The target is a DUF4242 domain-containing protein from a Dehalococcoidia bacterium.

Target sequence: MPLYRIRRDVGEISQEDLDAASFRAIVCAPQFPGLKWVRSYWDRFGGRLDCIYEAVNAEQLEEHARVSRIPCDEVSEVTEMLPDTYLHG

Starting nanobody (VHH), numbered sequentially along the chain: EVQLVESGGGLVQPGGSLRLSCAASGFSSRNAVFAWFRQAPGKEREFVAESPNATLMVYGASVVGRFTMSRDDSKNTVYLQMNSLRAEDTAVYYCAANGPDSVTIGFAYWGQGTLVTVSS

All structures and binding changes described here are computational predictions, not observations.

The first mutant carries p.Pro52Glu + p.Phe107Thr. In the starting binder, Pro52 of CDR2 rests against target Arg24, Val27 and Cys28, and Phe107 of CDR3 against target Ala20. Compared with this design, the current lead, the mutant shows a predicted loss of affinity. It has no reliable bound pose. Both edits put polar groups on nonpolar helix contacts, a plausible cost that cannot be assigned to either alone.

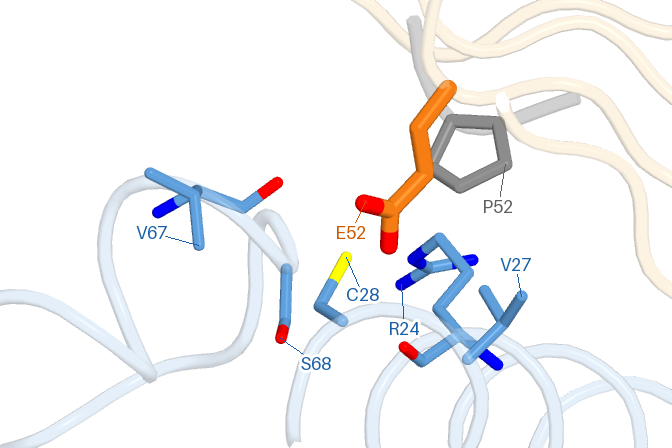
The p.Pro52Glu edit, laid onto the earlier pose near target Arg24, Val27 and Cys28, with the old side chain gray, the new one orange and target residues blue. Dashes in these pictures mark polar contacts in a single prediction; some don't hold up in repeat predictions, and the text doesn't count them.

In p.Leu56Pro + p.Ile105Arg + p.Phe107Lys, CDR2 loses a leucine that touches target Val27 and Cys28. CDR3 loses Phe107 and Ile105, the latter nestled among target Val10, Ile13, Asp17, Ala21 and Pro71. The modelled association is weaker than in the current lead, and its geometry is unresolved. Charged side chains probably suit these largely hydrophobic sites poorly, and proline may also distort CDR2.

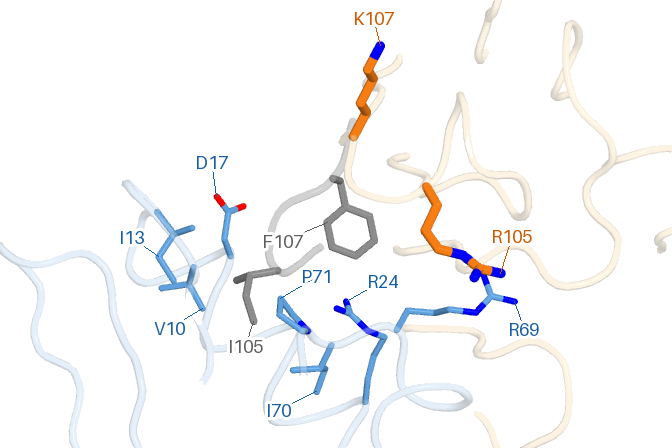
The p.Ile105Arg + p.Phe107Lys edits, laid onto the earlier pose, with target residues including Val10, Ile13, Asp17 and Pro71.

The edit p.Ala32Glu changes a CDR1 residue with no consistent target contact. Its predicted effect on binding is unfavorable. The mutant cannot be placed with confidence, and contacts do not explain the loss, although a larger, charged residue might disturb the neighboring binder residues Asn31 and Val33, which both touch target Arg69.

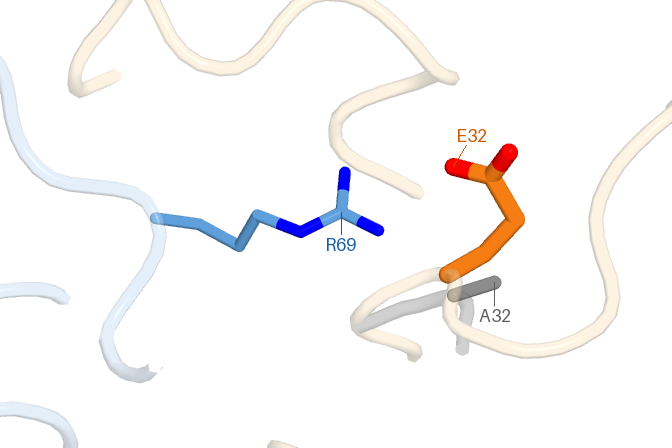
The p.Ala32Glu edit with target Arg69.

The combination p.Asn31Asp + p.Leu56Phe + p.Val103Ile spans all three CDRs. The binder's Asn31 backbone hydrogen-bonds to target Arg69, Leu56 meets target Val27 and Cys28, and Val103 lies against target Arg69, Ile70 and Pro71. With these edits in place, computed binding is weaker than for the current lead. No dependable pose emerges. The two larger hydrophobic residues may fit less well, but no edit is isolated.

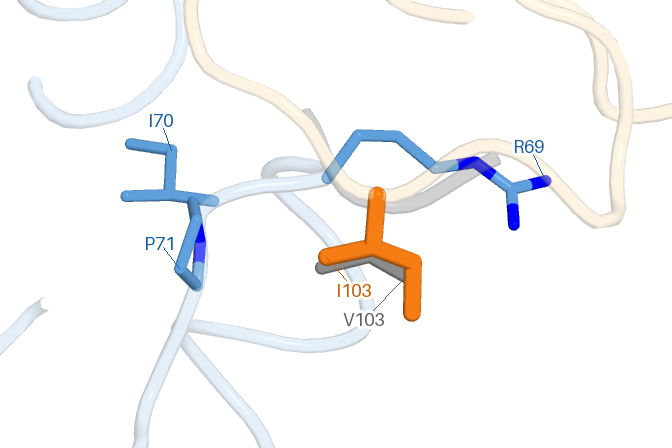
The p.Val103Ile edit with target Arg69, Ile70 and Pro71.

The edit p.Pro100Gly replaces a CDR3 proline whose backbone hydrogen-bonds to target Arg69. This binder is predicted to underperform the current lead, and its placement is uncertain. Glycine can make the same backbone bond, so the likelier cost is the loss of the ring that restrains the loop.

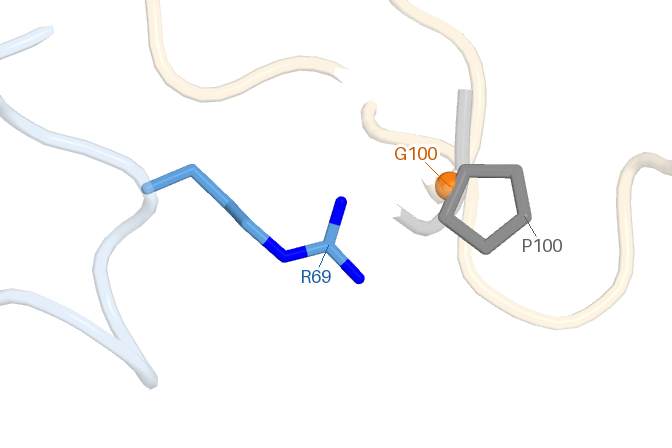
The p.Pro100Gly edit with target Arg69.

The pair p.Glu50Lys + p.Val58Tyr alters CDR2. Binder Glu50 lies against target Ala20 and Arg24, forming a salt bridge with Arg24 and a hydrogen bond to its backbone, while Val58 touches target Phe23 and Val27. Relative to the current lead, the mutant loses predicted affinity. It yields no trustworthy pose. Lysine would face Arg24 with a like charge, and tyrosine may crowd the helix; either could be responsible.

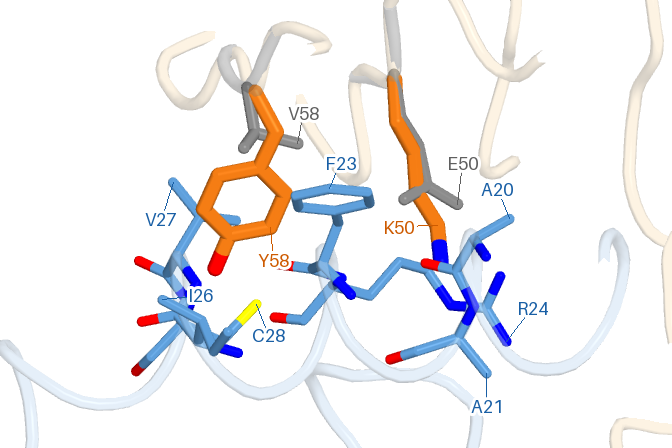
The p.Glu50Lys + p.Val58Tyr edits, laid onto the earlier pose, with target residues including Ala20, Phe23, Arg24 and Val27.

In p.Gly99Tyr, an aromatic ring is added at a CDR3 position that only grazes target Arg69. The interaction is computed to be weaker than in the current lead. The bound arrangement is unclear, but the loop may need glycine's small size or backbone freedom here.

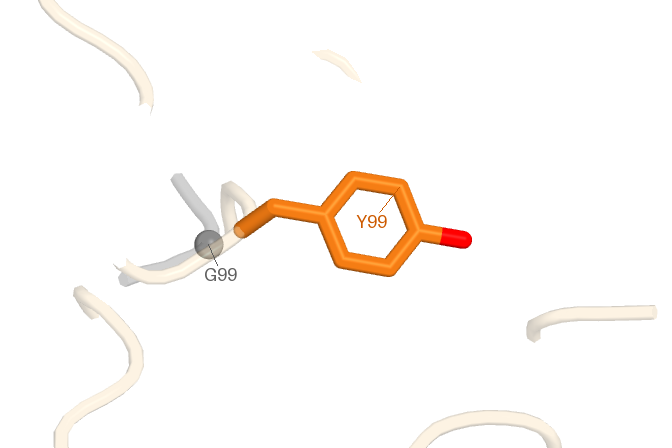
The p.Gly99Tyr edit, with no target residue close enough to be drawn.

The mutant p.Glu50Met + p.Val103Trp + p.Gly106Arg replaces the binder's salt-bridge partner for target Arg24, the valine beside target Arg69 to Pro71, and a CDR3 glycine that brushes target Asp17. The predicted effect is unfavorable, with no well-defined complex. Methionine cannot form the salt bridge and the other two edits add considerable bulk, though their separate costs are unknown.

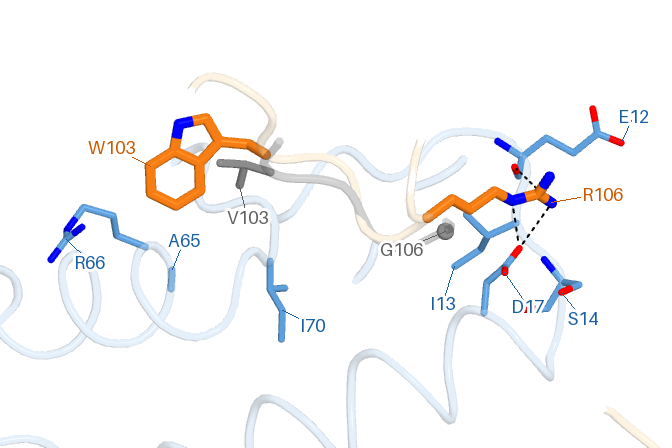
The p.Val103Trp + p.Gly106Arg edits with target residues including Glu12, Asp17, Ala65 and Ile70.

In p.Tyr59Glu + p.Thr104Arg, the outgoing CDR2 tyrosine makes only marginal contact with target Phe23, and the CDR3 threonine hydrogen-bonds through its backbone to target Arg24. With both edits, predicted binding is stronger than for the current lead. Glu59 remains peripheral, while Arg104 keeps the Arg24 bond and adds a backbone-to-backbone hydrogen bond with target Arg69. A better-seated CDR3 may account for the gain, although a contribution from Glu59 cannot be excluded. This mutant becomes the current lead.

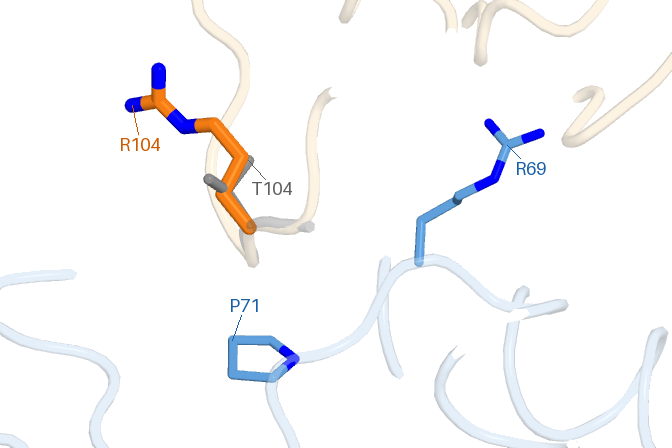
The p.Thr104Arg edit with target Arg69 and Pro71.

On this background, p.Val103Gln replaces the valine that packs against target Arg69, Ile70 and Pro71. The binder is expected to underperform the current lead. Gln103 hydrogen-bonds to the backbones of target Ala65 and Ile70 and still lies against Arg69 and Ile70, and binder Ile105 gains contact with Ile70. Packing between position 103 and Pro71 is lost, however, and the new bonds may not repay both that loss and the cost of stripping water from an amide.

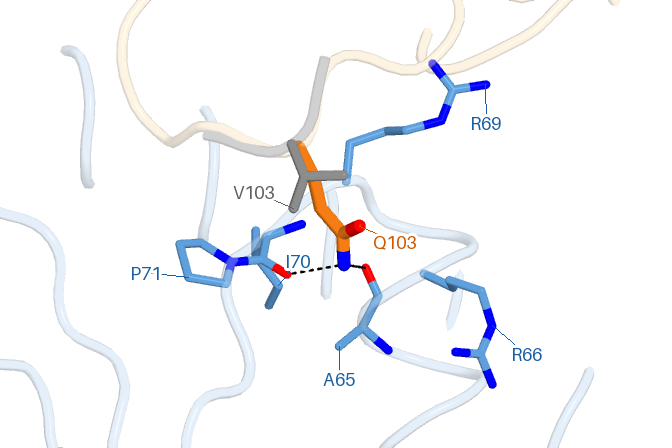
The p.Val103Gln edit with target Ala65, Arg66, Arg69, Ile70 and Pro71.

The edit p.Pro100Ser revisits a CDR3 proline that now only skims target Arg69. Against the current lead, the mutant shows a computed drop in affinity. Ser100 makes equally little contact, so, as with glycine, the probable explanation is a less constrained loop.

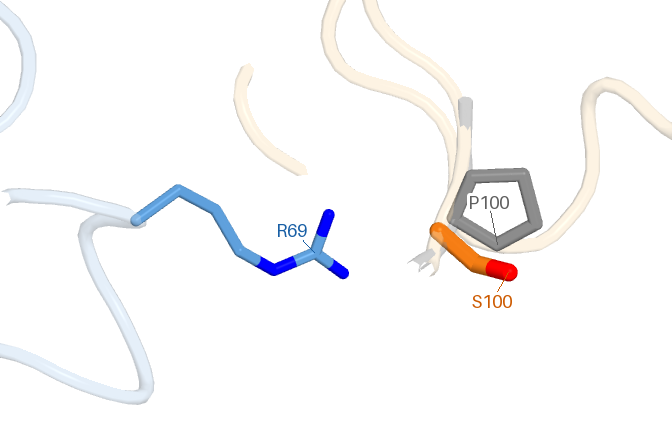
The p.Pro100Ser edit with target Arg69.

The mutant p.Pro100Ser + p.Arg104Lys also removes the binder arginine whose backbone bonds to target Arg24 and Arg69. Its modelled binding is weaker than that of the current lead. Ser100 gains a backbone hydrogen bond to Arg69, but Lys104 retains only faint contact with either target arginine. Binder Glu50 loses its bond to the Arg24 backbone, and Val103 comes away from target Ile70 and Pro71. Since p.Pro100Ser is unfavorable by itself, the loss cannot be attributed to lysine alone.

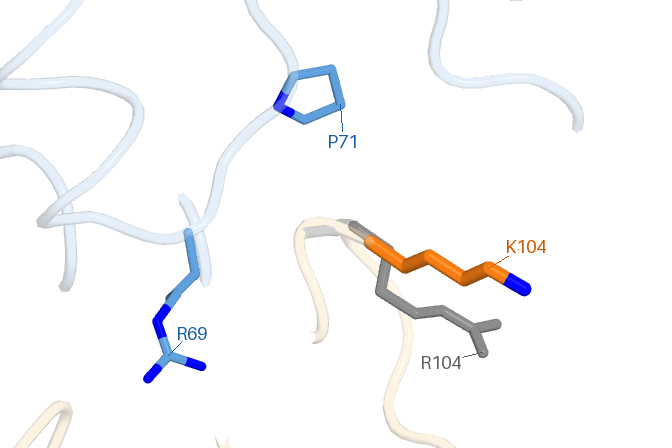
The p.Arg104Lys edit with target Arg69 and Pro71.

The pair p.Val103Gln + p.Gly106Ser changes the CDR3 valine on target Arg69 to Pro71 and the glycine at the edge of target Asp17. The predicted effect is strongly unfavorable, and no credible pose is obtained. The loss is larger than with glutamine alone, suggesting that this version of the loop, with Arg104, accommodates the two edits poorly together.

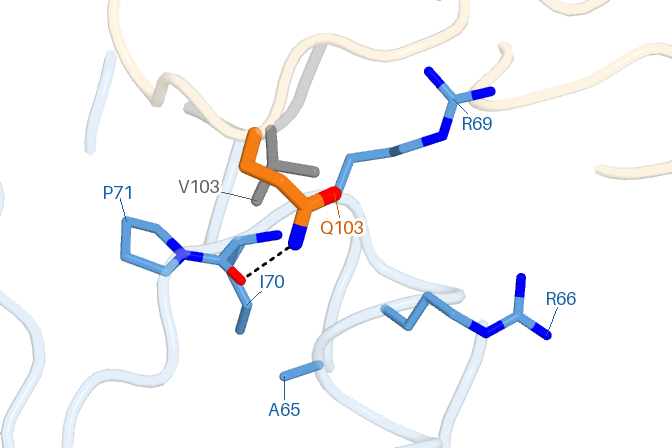
The p.Val103Gln edit with target Ala65, Arg66, Arg69, Ile70 and Pro71.

The combination p.Pro52Ile + p.Arg104Lys + p.Gly106Ser replaces the CDR2 proline on target Arg24, Val27 and Cys28, the arginine backbone-bonded to target Arg24 and Arg69, and the glycine near target Asp17. With these edits, binding is predicted to be stronger than for the current lead. Ser106 forms a hydrogen bond to the backbone of target Glu12. Elsewhere contacts thin out: Ile52 packs only against Arg24, Lys104 loses both backbone bonds, binder Leu56 leaves target Cys28, and Val103 no longer packs against target Ile70 and Pro71. The new bond may help anchor CDR3, but the contacts explain the gain only in part and no edit is isolated. All three are carried forward in the new lead.

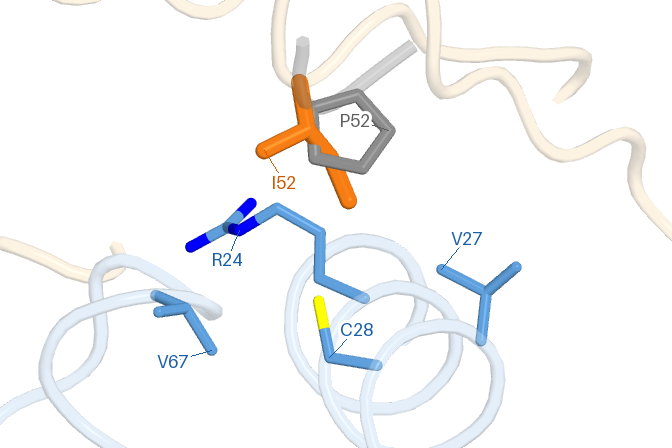
The p.Pro52Ile edit with target Arg24, Val27, Cys28 and Val67.

In p.Val58Ile + p.Ser102Asp, the original CDR2 valine sits on target Phe23 and Val27, and the CDR3 serine hardly reaches target Arg69. This binder falls short of the current lead in the prediction. Ile58 extends its contacts to target Arg24 and the binder's Gly99 backbone bonds to Arg69, but Asp102 forms no salt bridge and binder Glu50 loses its bond to the Arg24 backbone. The larger isoleucine may disturb the arrangement around Arg24, though the aspartate could also contribute.

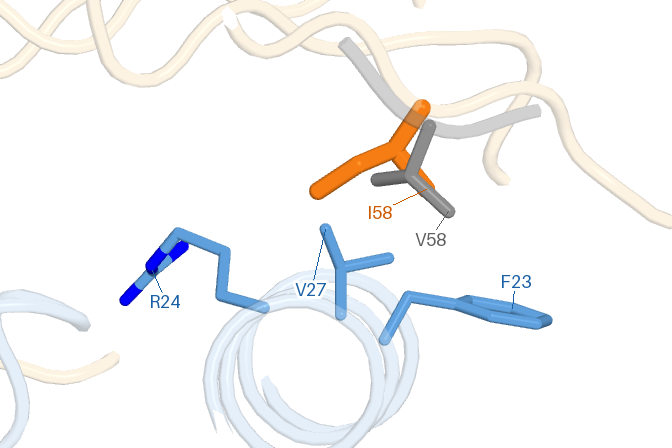
The p.Val58Ile edit with target Phe23, Arg24 and Val27.

The edit p.Val103Gln is next applied to the current lead, where Val103 has only light contact with target Arg69, Ile70 and Pro71. The mutant shows a predicted gain in affinity. Gln103 again hydrogen-bonds to the backbones of target Ala65 and Ile70, and it packs against Arg69. With little valine packing left to forfeit, these bonds are probably now a net benefit. The mutant differs from the strongly unfavorable p.Val103Gln + p.Gly106Ser variant only by Ile52 and Lys104, so one or both set the context that glutamine needs. It becomes the current lead.

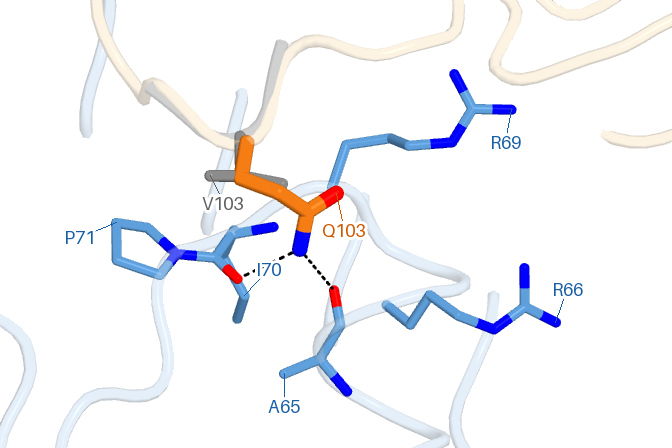
The p.Val103Gln edit with target Ala65, Arg66, Arg69, Ile70 and Pro71.

The edit p.Ala108Asp changes a CDR3 residue with no persistent target contact. The computed association is weaker than in the current lead. Asp108 gains no steady contact, and the adjacent binder Phe107 loses its backbone hydrogen bond to target Asp17. An added negative charge near this acidic stretch of the target may shift the loop.

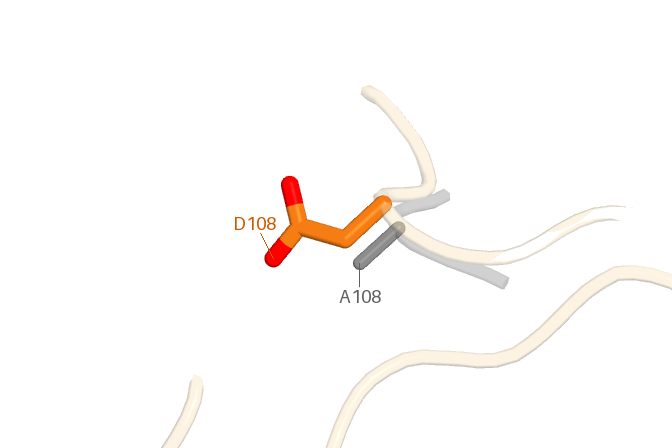
The p.Ala108Asp edit, with no target residue close enough to be drawn.

The best design overall carries p.Pro52Ile + p.Tyr59Glu + p.Val103Gln + p.Thr104Lys + p.Gly106Ser relative to the start. It is predicted to bind far better than the starting nanobody, with moderate confidence in the modelled interface.

Final sequence: EVQLVESGGGLVQPGGSLRLSCAASGFSSRNAVFAWFRQAPGKEREFVAESINATLMVEGASVVGRFTMSRDDSKNTVYLQMNSLRAEDTAVYYCAANGPDSQKISFAYWGQGTLVTVSS

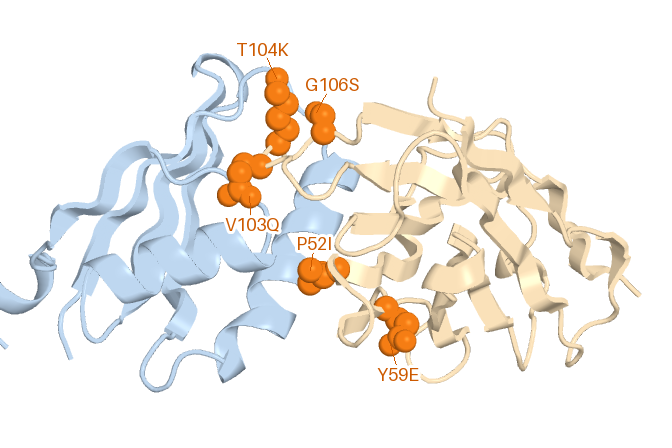
The whole final complex, with the target pale blue, the binder pale orange and side chains that differ from the start as orange spheres.

The predictions favor a binder that covers the target's Glu16 to Cys28 helix with mostly hydrophobic side chains and matches its charges. Binder Phe47 and Phe107 cover target Ala20, while Phe47, Leu56 and Val58 share target Phe23 and Val27. Ile105 fills a largely nonpolar site formed by target Val10, Ile13, Asp17, Leu18, Ala21 and Pro71. Target Arg24 is met by an acid at binder position 50, flanked by nonpolar Val33 and Ile52, and target Glu16 by framework Phe37 and a salt bridge from Arg45.

Around target Arg69, the models favor hydrogen bonds involving backbone: from the binder's Asn31 main chain to Arg69, and from Gln103 to the main chain of target Ala65 and Ile70. That glutamine is favorable only in the background containing Ile52, Lys104 and Ser106, so these residues are best kept together.

Single edits argue for retaining binder Gly99 and Pro100 and against acids at positions 32 and 108, even though these residues have little direct contact in the best design. Combined edits suggest, less firmly, avoiding the loss of Glu50, polar or charged replacements for Ile105 and Phe107, and extra bulk at positions 56 and 58. Additional contacts do not by themselves ensure better predicted binding, and an edit's value can reverse when its neighbors change.